The chemical problem at this site was to cover exposed hydrophobic side chains while accommodating the acidic and polar ones scattered among them. The target was a response regulatory domain-containing protein from a candidate-phylum bacterium, and the binder was a helical miniprotein of 77 residues. All structures here were computed predictions, and each effect was evaluated at the modelled interface rather than measured.

Target sequence: MTLDDTTAARSRGAGLVLIADDTFDTRELYAMYLTQHGFAVLTVTDGEAAVETAVESRPDVIVLDFSMPRVDGIVATRRIKEHAQTRHIPVIIFTAFPHQAAQHSALEAGAAVFLTKPCLPEDLEATVRRLLDRRKDGR

Starting binder: SEENVSPEGREAFEKAKEHLESANLAAAFKIAFNSGLSPEDQVAVLEAFLDALEEKKGPIPPAEREFYLSVLRGLNQ

Co-folded model of the target and the binder:
């Protein structure tokens, strides 16, 4: 079997999105929605897996649950932003607890966007597309 | 809302109700989505489940209720 650029390009769809969330409903349902709407989606269940998968697969956007066991979304964001191969990838932080301190911590860690979950799936999609457009413009 | 479940949707709704005690919204969602029903009937089944769950376990946060319905509607568009 031959791996080539055509296979990689097809596998990304409108963009490759990584979703890290230890809650099945959030992880699976957002992934189903985005896939139906043209994205390729990878899912993982914790922050350590999120960092590892980000390095391996170089997604175009990363969506991280704020509260994950062992490596939470803030720590994962910092690790992604510290790694030369992934620091350019925009990170969306999701939280059920949108305290001002949580938003501050997420932005300090380097997150591009802070969203309260659950959000409407179309709002997540719009955010992902906006971040993808910014990447294309070199922002 | 159970009254909005079509005859075709009755089997799916009865199956979803098996998940009321556990409050397993994801299972009920999957039953509706994978049922083979029309989009309208799938939504009716999920709405009926949500109403039954609220009756049995108390109010569901409106944002959570809307999340499940929005995903189902979006998958059918």
């Amino acid at each position: 079997m031959t791996l080539d650029d055509t296979t990689a390009a097809r596998s990304r769809g409108a963009g490759l999105v990584l979703i890290a969330d230890d809650t099945f409903d959030t992880r699976e349902l957002y992934a189903m929605y985005l896939t139906q709407h043209g994205f390729a989606v990878l899912t993982v269940t914790d922050g350590e897996a999120a960092v590892e998968t980000a390095v391996e697969s170089r997604p175009d956007v990363i969506v991280l649950d704020f509260s994950m066991p062992r490596v939470d979304g803030i720590v994962a964001t910092r690790r992604i932003k510290e790694h030369a191969q992934t620091r350019h990838i925009p990170v969306i932080i999701f939280t059920a607890f949108p305290h001002q301190a949580a938003q501050h911590s997420a932005l300090e860690a380097g997150a591009a966007v802070f969203l309260t979950k659950p959000c409407l799936p179309e709002d997540l999609e719009a955010t992902v597309r906006r971040l993808l457009d910014r990447r294309k413009d070199g922002r | 809302s159970e009254e909005n479940v079509s005859p075709e949707g009755r089997e799916a709704f009865e199956k979803a109700k098996e998940h009321l005690e556990s409050a397993n919204l994801a299972a009920a969602f999957k039953i509706a989505f994978n049922s083979g029903l029309s989009p309208e009937d799938q939504v009716a089944v999920l709405e009926a489940f949500l109403d039954a769950l609220e009756e049995k376990k108390g109010p569901i946060p409106p944002a959570e209720r809307e999340f499940y319905l929005s995903v189902l509607r979006g998958l059918n568009q």

The site combined a helical stretch of the target, from F24 to H37, with a patch around L120 and P121. From the binder's helix 2, A26 and K30 lay against target F24, F29 against L29, and F33 against M32. Helix 4 supplied F67, Y68 and V71, which converged on target L29, with E66 and S70 facing the patch and G74 and L75 farther along. Each mutant was built on the current lead, initially this design, and compared with it.

Y68G made predicted binding far weaker. The binder's tyrosine had rested against target D25 and L29 and formed a hydrogen bond with D25. Glycine offered neither a ring nor a hydroxyl, and it also tends to destabilize helices. The mutant could not be placed on the target with confidence.

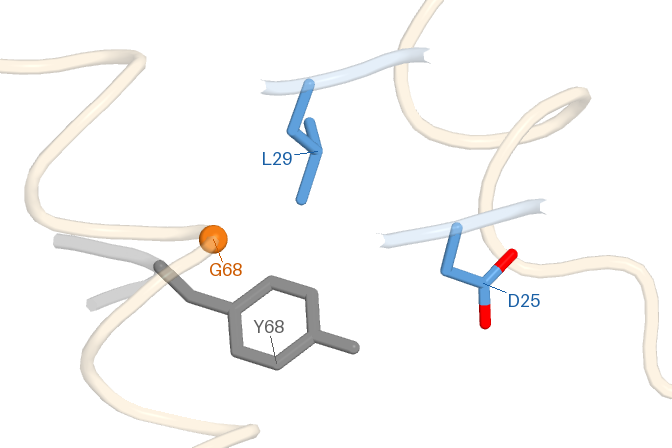
Y68G near target D25 and L29, with the old side chain in gray, the new residue in orange and the target's residues in blue. Each close-up shows one of several predicted models, with close polar atoms joined by dashes; the discussion ignores those that don't recur across predictions.

F29A ranked worse. The binder's F29 had covered part of target L29, and a methyl group was probably too short to do the same. No reliable pose emerged to check that reading.

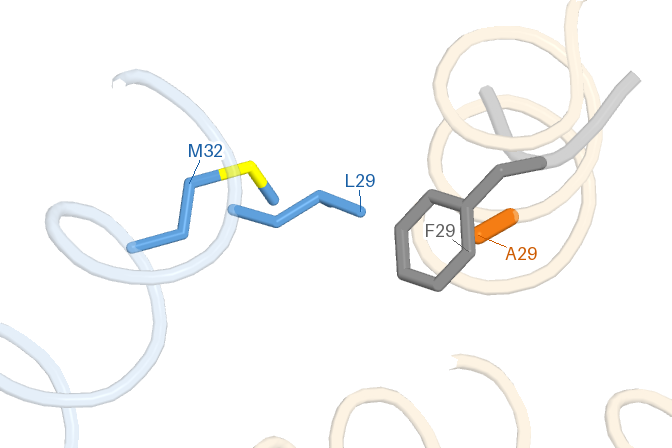
Binder position 29 in F29A, beside target L29 and M32.

Y68F was expected to be a weaker binder. It kept the ring but removed the hydroxyl suited to hydrogen bonding with target D25, and the pose became uncertain. Since the setback was smaller than with glycine, both ring and hydroxyl seemed to contribute in the starting design.

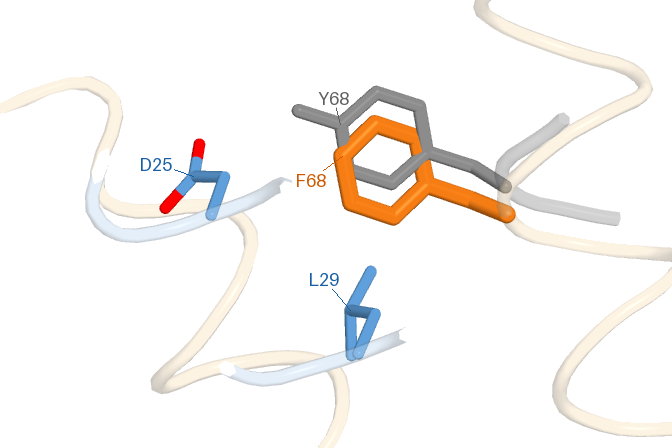
Y68F, shown with target D25 and L29.

A26V+V71F was computed to be unfavorable. Binder V26 kept the contact with target F24 and added D25, while F71 reached Y30 and Y33 as well as the valine's partners, L29 and P121. Elsewhere, binder F29 and K30 gained target M32, but S70 lost P121. The larger ring may have shifted the helices out of a snug fit, though this pair alone could not show which mutation was responsible.

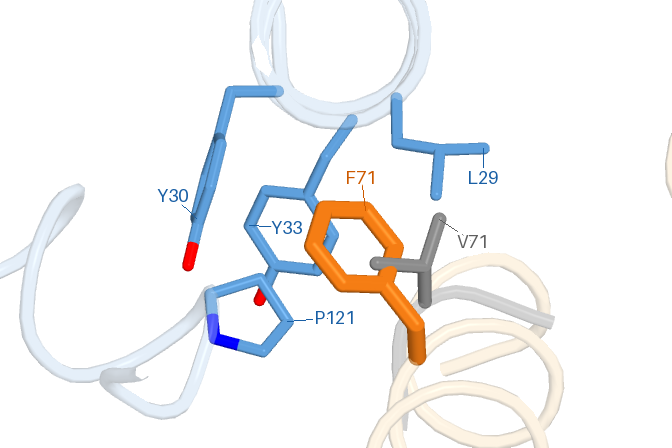
V71F among target L29, Y30, Y33 and P121.

With G74W+L75Q, predicted binding was much weaker. Binder G74 had come close enough for a backbone hydrogen bond with target H37, and L75 had lain against M32 and Q36. Tryptophan could have obstructed that approach, and glutamine was a more polar partner for the methionine. Either might explain why no dependable complex was obtained.

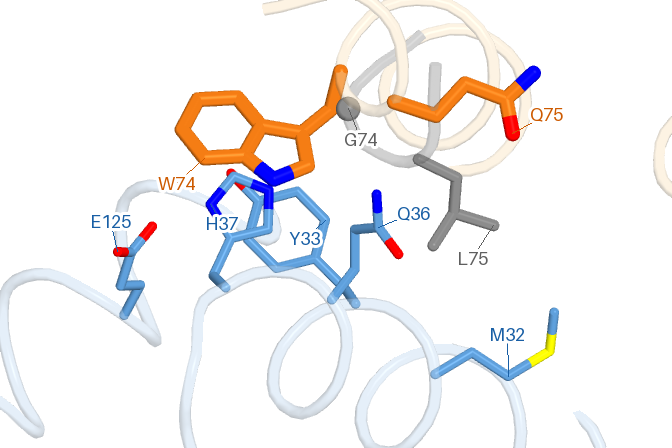
G74W+L75Q laid onto the earlier pose, with target M32, Y33, Q36 and H37.

F67V+S70Y ranked far worse. The binder's F67 had spanned target L29 and Y30, and its small S70 had sat against P121. The pair removed bulk from a hydrophobic contact and added it where room may have been scarce. The resulting pose was too uncertain to interpret.

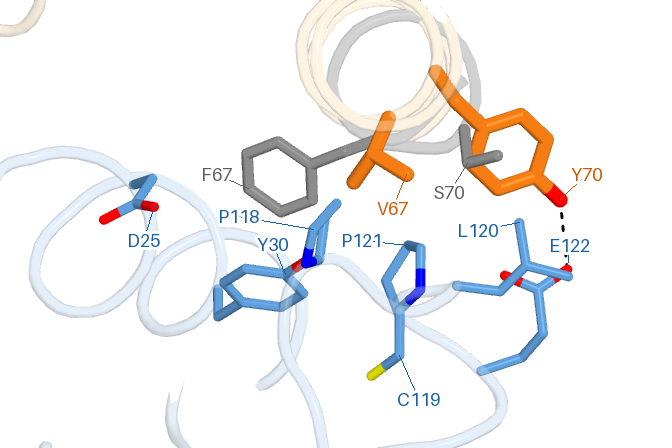
F67V+S70Y beside target Y30 and the P118 to E122 segment.

A12V+A26V gave much stronger predicted binding and became the current lead. Binder V26 touched target D25 in addition to F24, plausibly filling space that alanine had left open. Position 12, in helix 1, made no consistent target contact as either residue, so any effect there was presumably indirect. The credit could not be divided, but valine at 26 was evidently acceptable, which cast suspicion on V71F in the earlier pair.

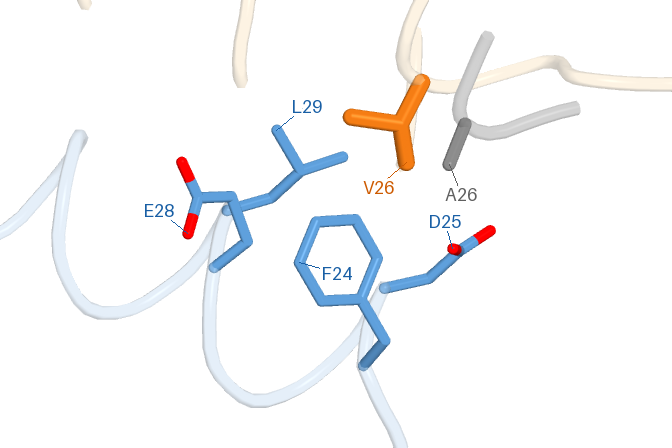
A26V beside target F24, D25, E28 and L29.

F67L was expected to be a far weaker binder than this new lead. Leucine kept target Y30 and picked up T26, but lost L29. Binder L25 came against target D25, while the salt bridge from binder K30 to target E28 and the hydrogen bond from binder Y68 to target D25 disappeared. Hydrophobicity alone seemed insufficient at 67, where the ring's reach and flat shape may have set the seating of the binder.

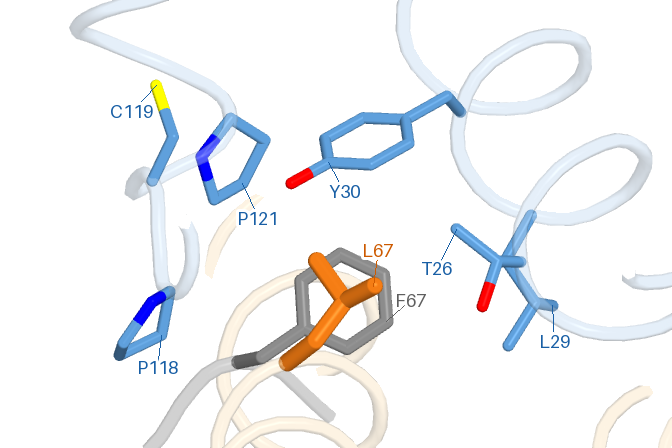
F67L among target T26, L29, Y30 and P121.

For K30E+Y68S, the computed effect was strongly unfavorable. Binder K30 had contacted target M32 and paired with E28, so glutamate would have brought like charges together. Serine at 68 gave up the ring that had rested on target D25 and L29, and its hydroxyl had much less reach. With no trustworthy pose, the effects could not be separated.

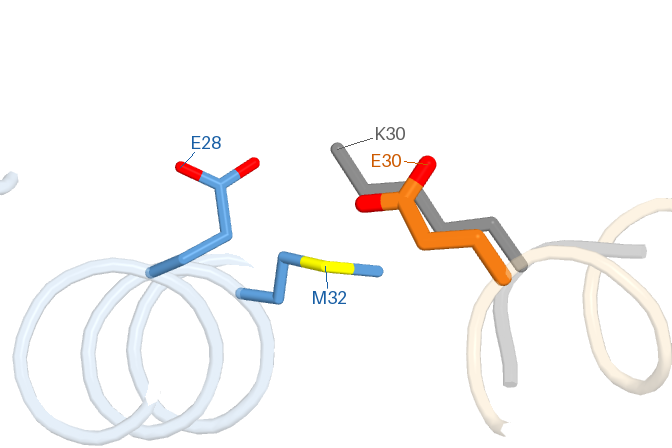
K30E overlaid on the earlier pose, near target E28 and M32.

S70V+L75I ranked much worse. Binder V70 added target L120 to P121, and I75 added Y33 to M32 and Q36, so lost contacts at these positions did not explain the result. Both new residues branch at the beta carbon, which can fit awkwardly in a helix, but that remained conjecture.

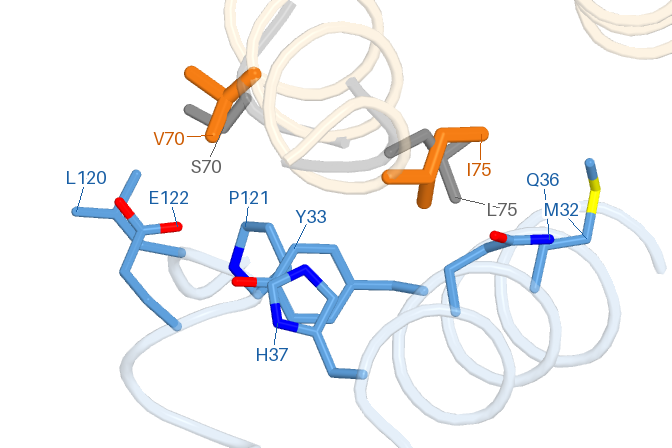
S70V+L75I with target M32, Y33, Q36, L120 and P121.

Predicted binding was far weaker for S70K+G74W, which had no convincing placement on the target. Large side chains replaced the binder's serine against target P121 and its glycine at H37. Both positions had now been enlarged in several unfavorable pairs, suggesting that this face of helix 4 needed to lie close to the target, although neither was changed alone.

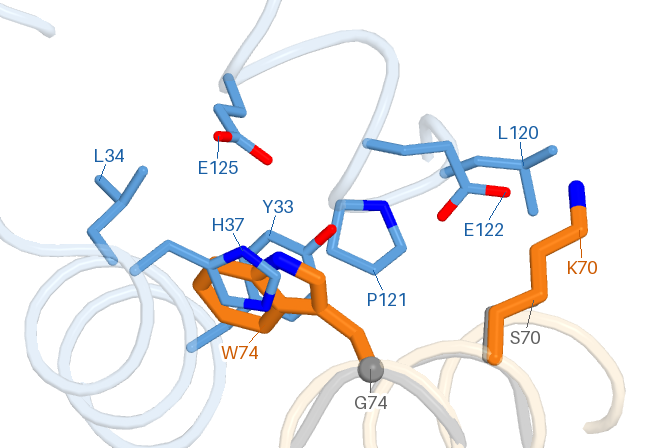
S70K+G74W superimposed on the earlier pose, near target Y33, H37, P121 and E122.

A32I was computed to be favorable and was carried forward as the current lead. Neither alanine nor isoleucine at this helix 2 position touched the target consistently. In fact, binder V26 lost target D25, K30 lost its salt bridge to E28, and Y68 lost its hydrogen bond to D25. The contacts did not account for the gain, which might have come from firmer packing within the binder. Those polar links were apparently dispensable in this background.

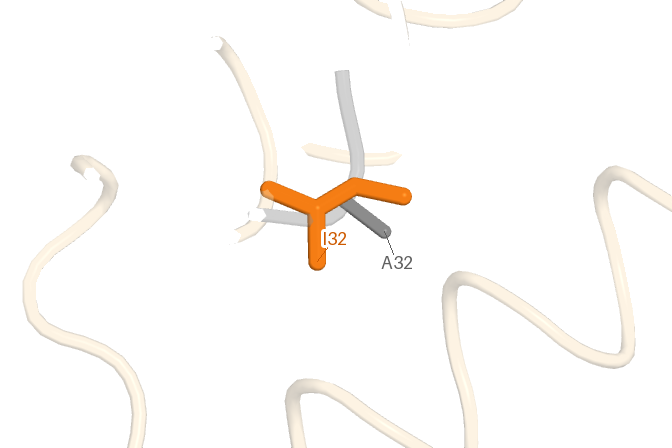
A32I, with no target residue close enough to be drawn.

F67S ranked far worse than the current lead, in which the binder's F67 bridged target L29, Y30 and P121. Serine kept only Y30, to which it formed a hydrogen bond. Binder F29, Y68 and L75 gained contacts with target M32, D25 and Y33, respectively, but V26 lost target L29 and L75 lost its backbone hydrogen bond to Q36. As with leucine, the likely cost was the missing ring, and a new hydrogen bond did not repay it.

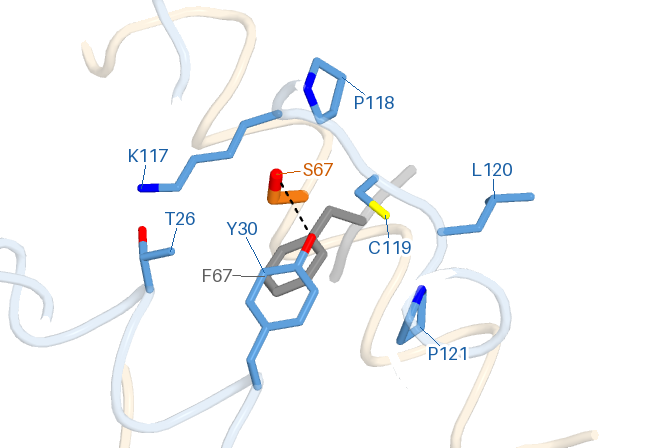
F67S near target T26, Y30, P118 and P121.

V26Y+L75W was expected to bind much more weakly. Binder V26 had nestled among target F24, E28 and L29, while L75 had met M32 and Q36, with a backbone hydrogen bond to the latter. Large aromatics may have overfilled either spot, but the model settled on no reliable arrangement.

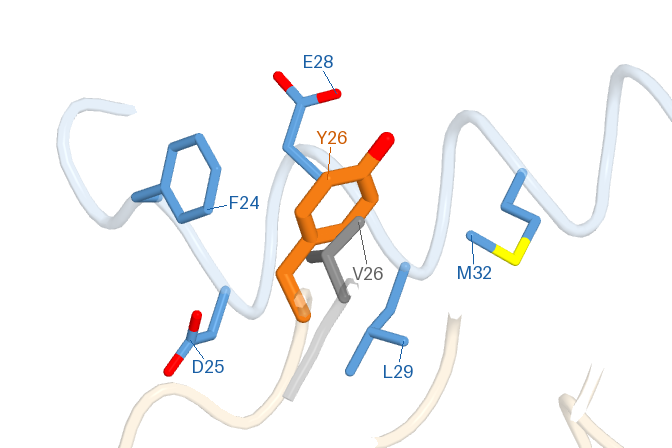
V26Y beside target F24, D25, E28, L29 and M32.

F29Q+F33E proved strongly unfavorable in the computation. The binder's F29 had touched target L29, and its F33 by then lay against Q36. Replacing both rings with flexible polar chains probably stripped helix 2 of packing surface, and added negative charge near an already acidic site. Here too the pose was uncertain.

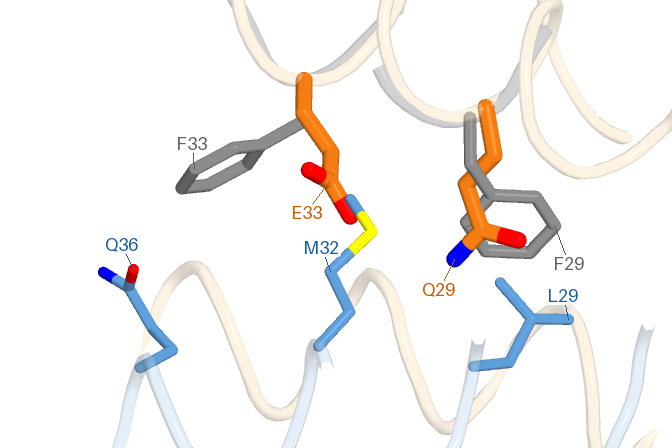
F29Q+F33E placed on the earlier pose, with target L29, M32 and Q36.

L25M+F29H ranked better and took over as the current lead. The partners stayed the same: binder M25 touched target D25, and binder H29 touched target L29. Histidine preserved a flat ring, unlike the alanine and glutamine tried there, and flexible methionine may have settled more easily than leucine. Unchanged contacts could not explain the improvement or assign it to either mutation.

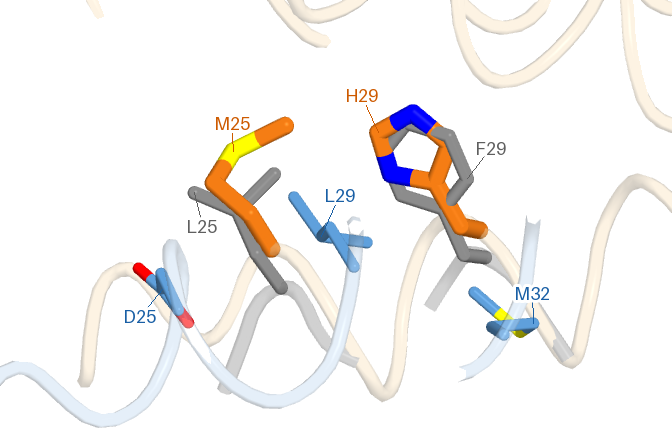
L25M+F29H with target D25, L29 and M32.

That mutant was the best design overall, carrying A12V+L25M+A26V+F29H+A32I. It ranked far better than the start and had a confidently predicted interface.

Final binder: SEENVSPEGREVFEKAKEHLESANMVAAHKIIFNSGLSPEDQVAVLEAFLDALEEKKGPIPPAEREFYLSVLRGLNQ

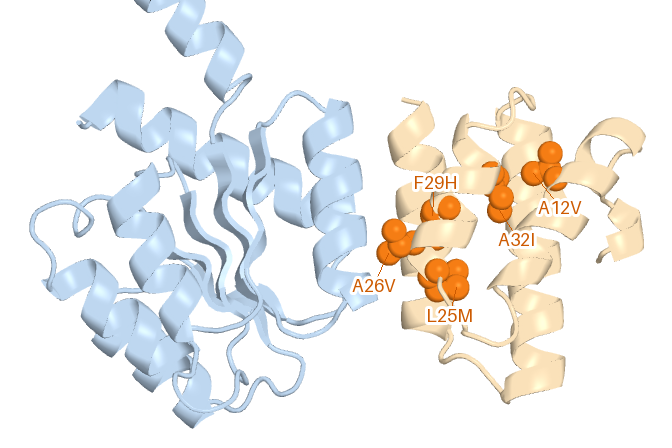
The final complex, with the target in pale blue, the binder in pale orange and the side chains that differ from the start as orange spheres.

The predictions favored a binder that enclosed target L29 from both helices, using V26 and H29 on one and F67, Y68 and V71 on the other. Phenylalanine at 67 had the clearest support, reaching target L29, Y30, P118 and P121 in the final model. Tyrosine was preferred at 68, even though its hydrogen bond did not persist, and position 29 did best with a ring. Around these, the favored binder had compact valines at 26 and 71, small residues at 70 and 74 facing target P121 and H37, M25 against target D25, and K30 and L75 against target M32. Binder V12 and I32 were worth keeping despite making no steady target contact.

The computed results argued against removing the rings at binder positions 29, 67 and 68. Less firmly, because these mutations came only in pairs, they discouraged large aromatics at 26, 71 and 75, added bulk at 70 and 74, and acidic residues at 30 and 33. Extra contacts or an added hydrogen bond were not enough by themselves to make predicted binding stronger.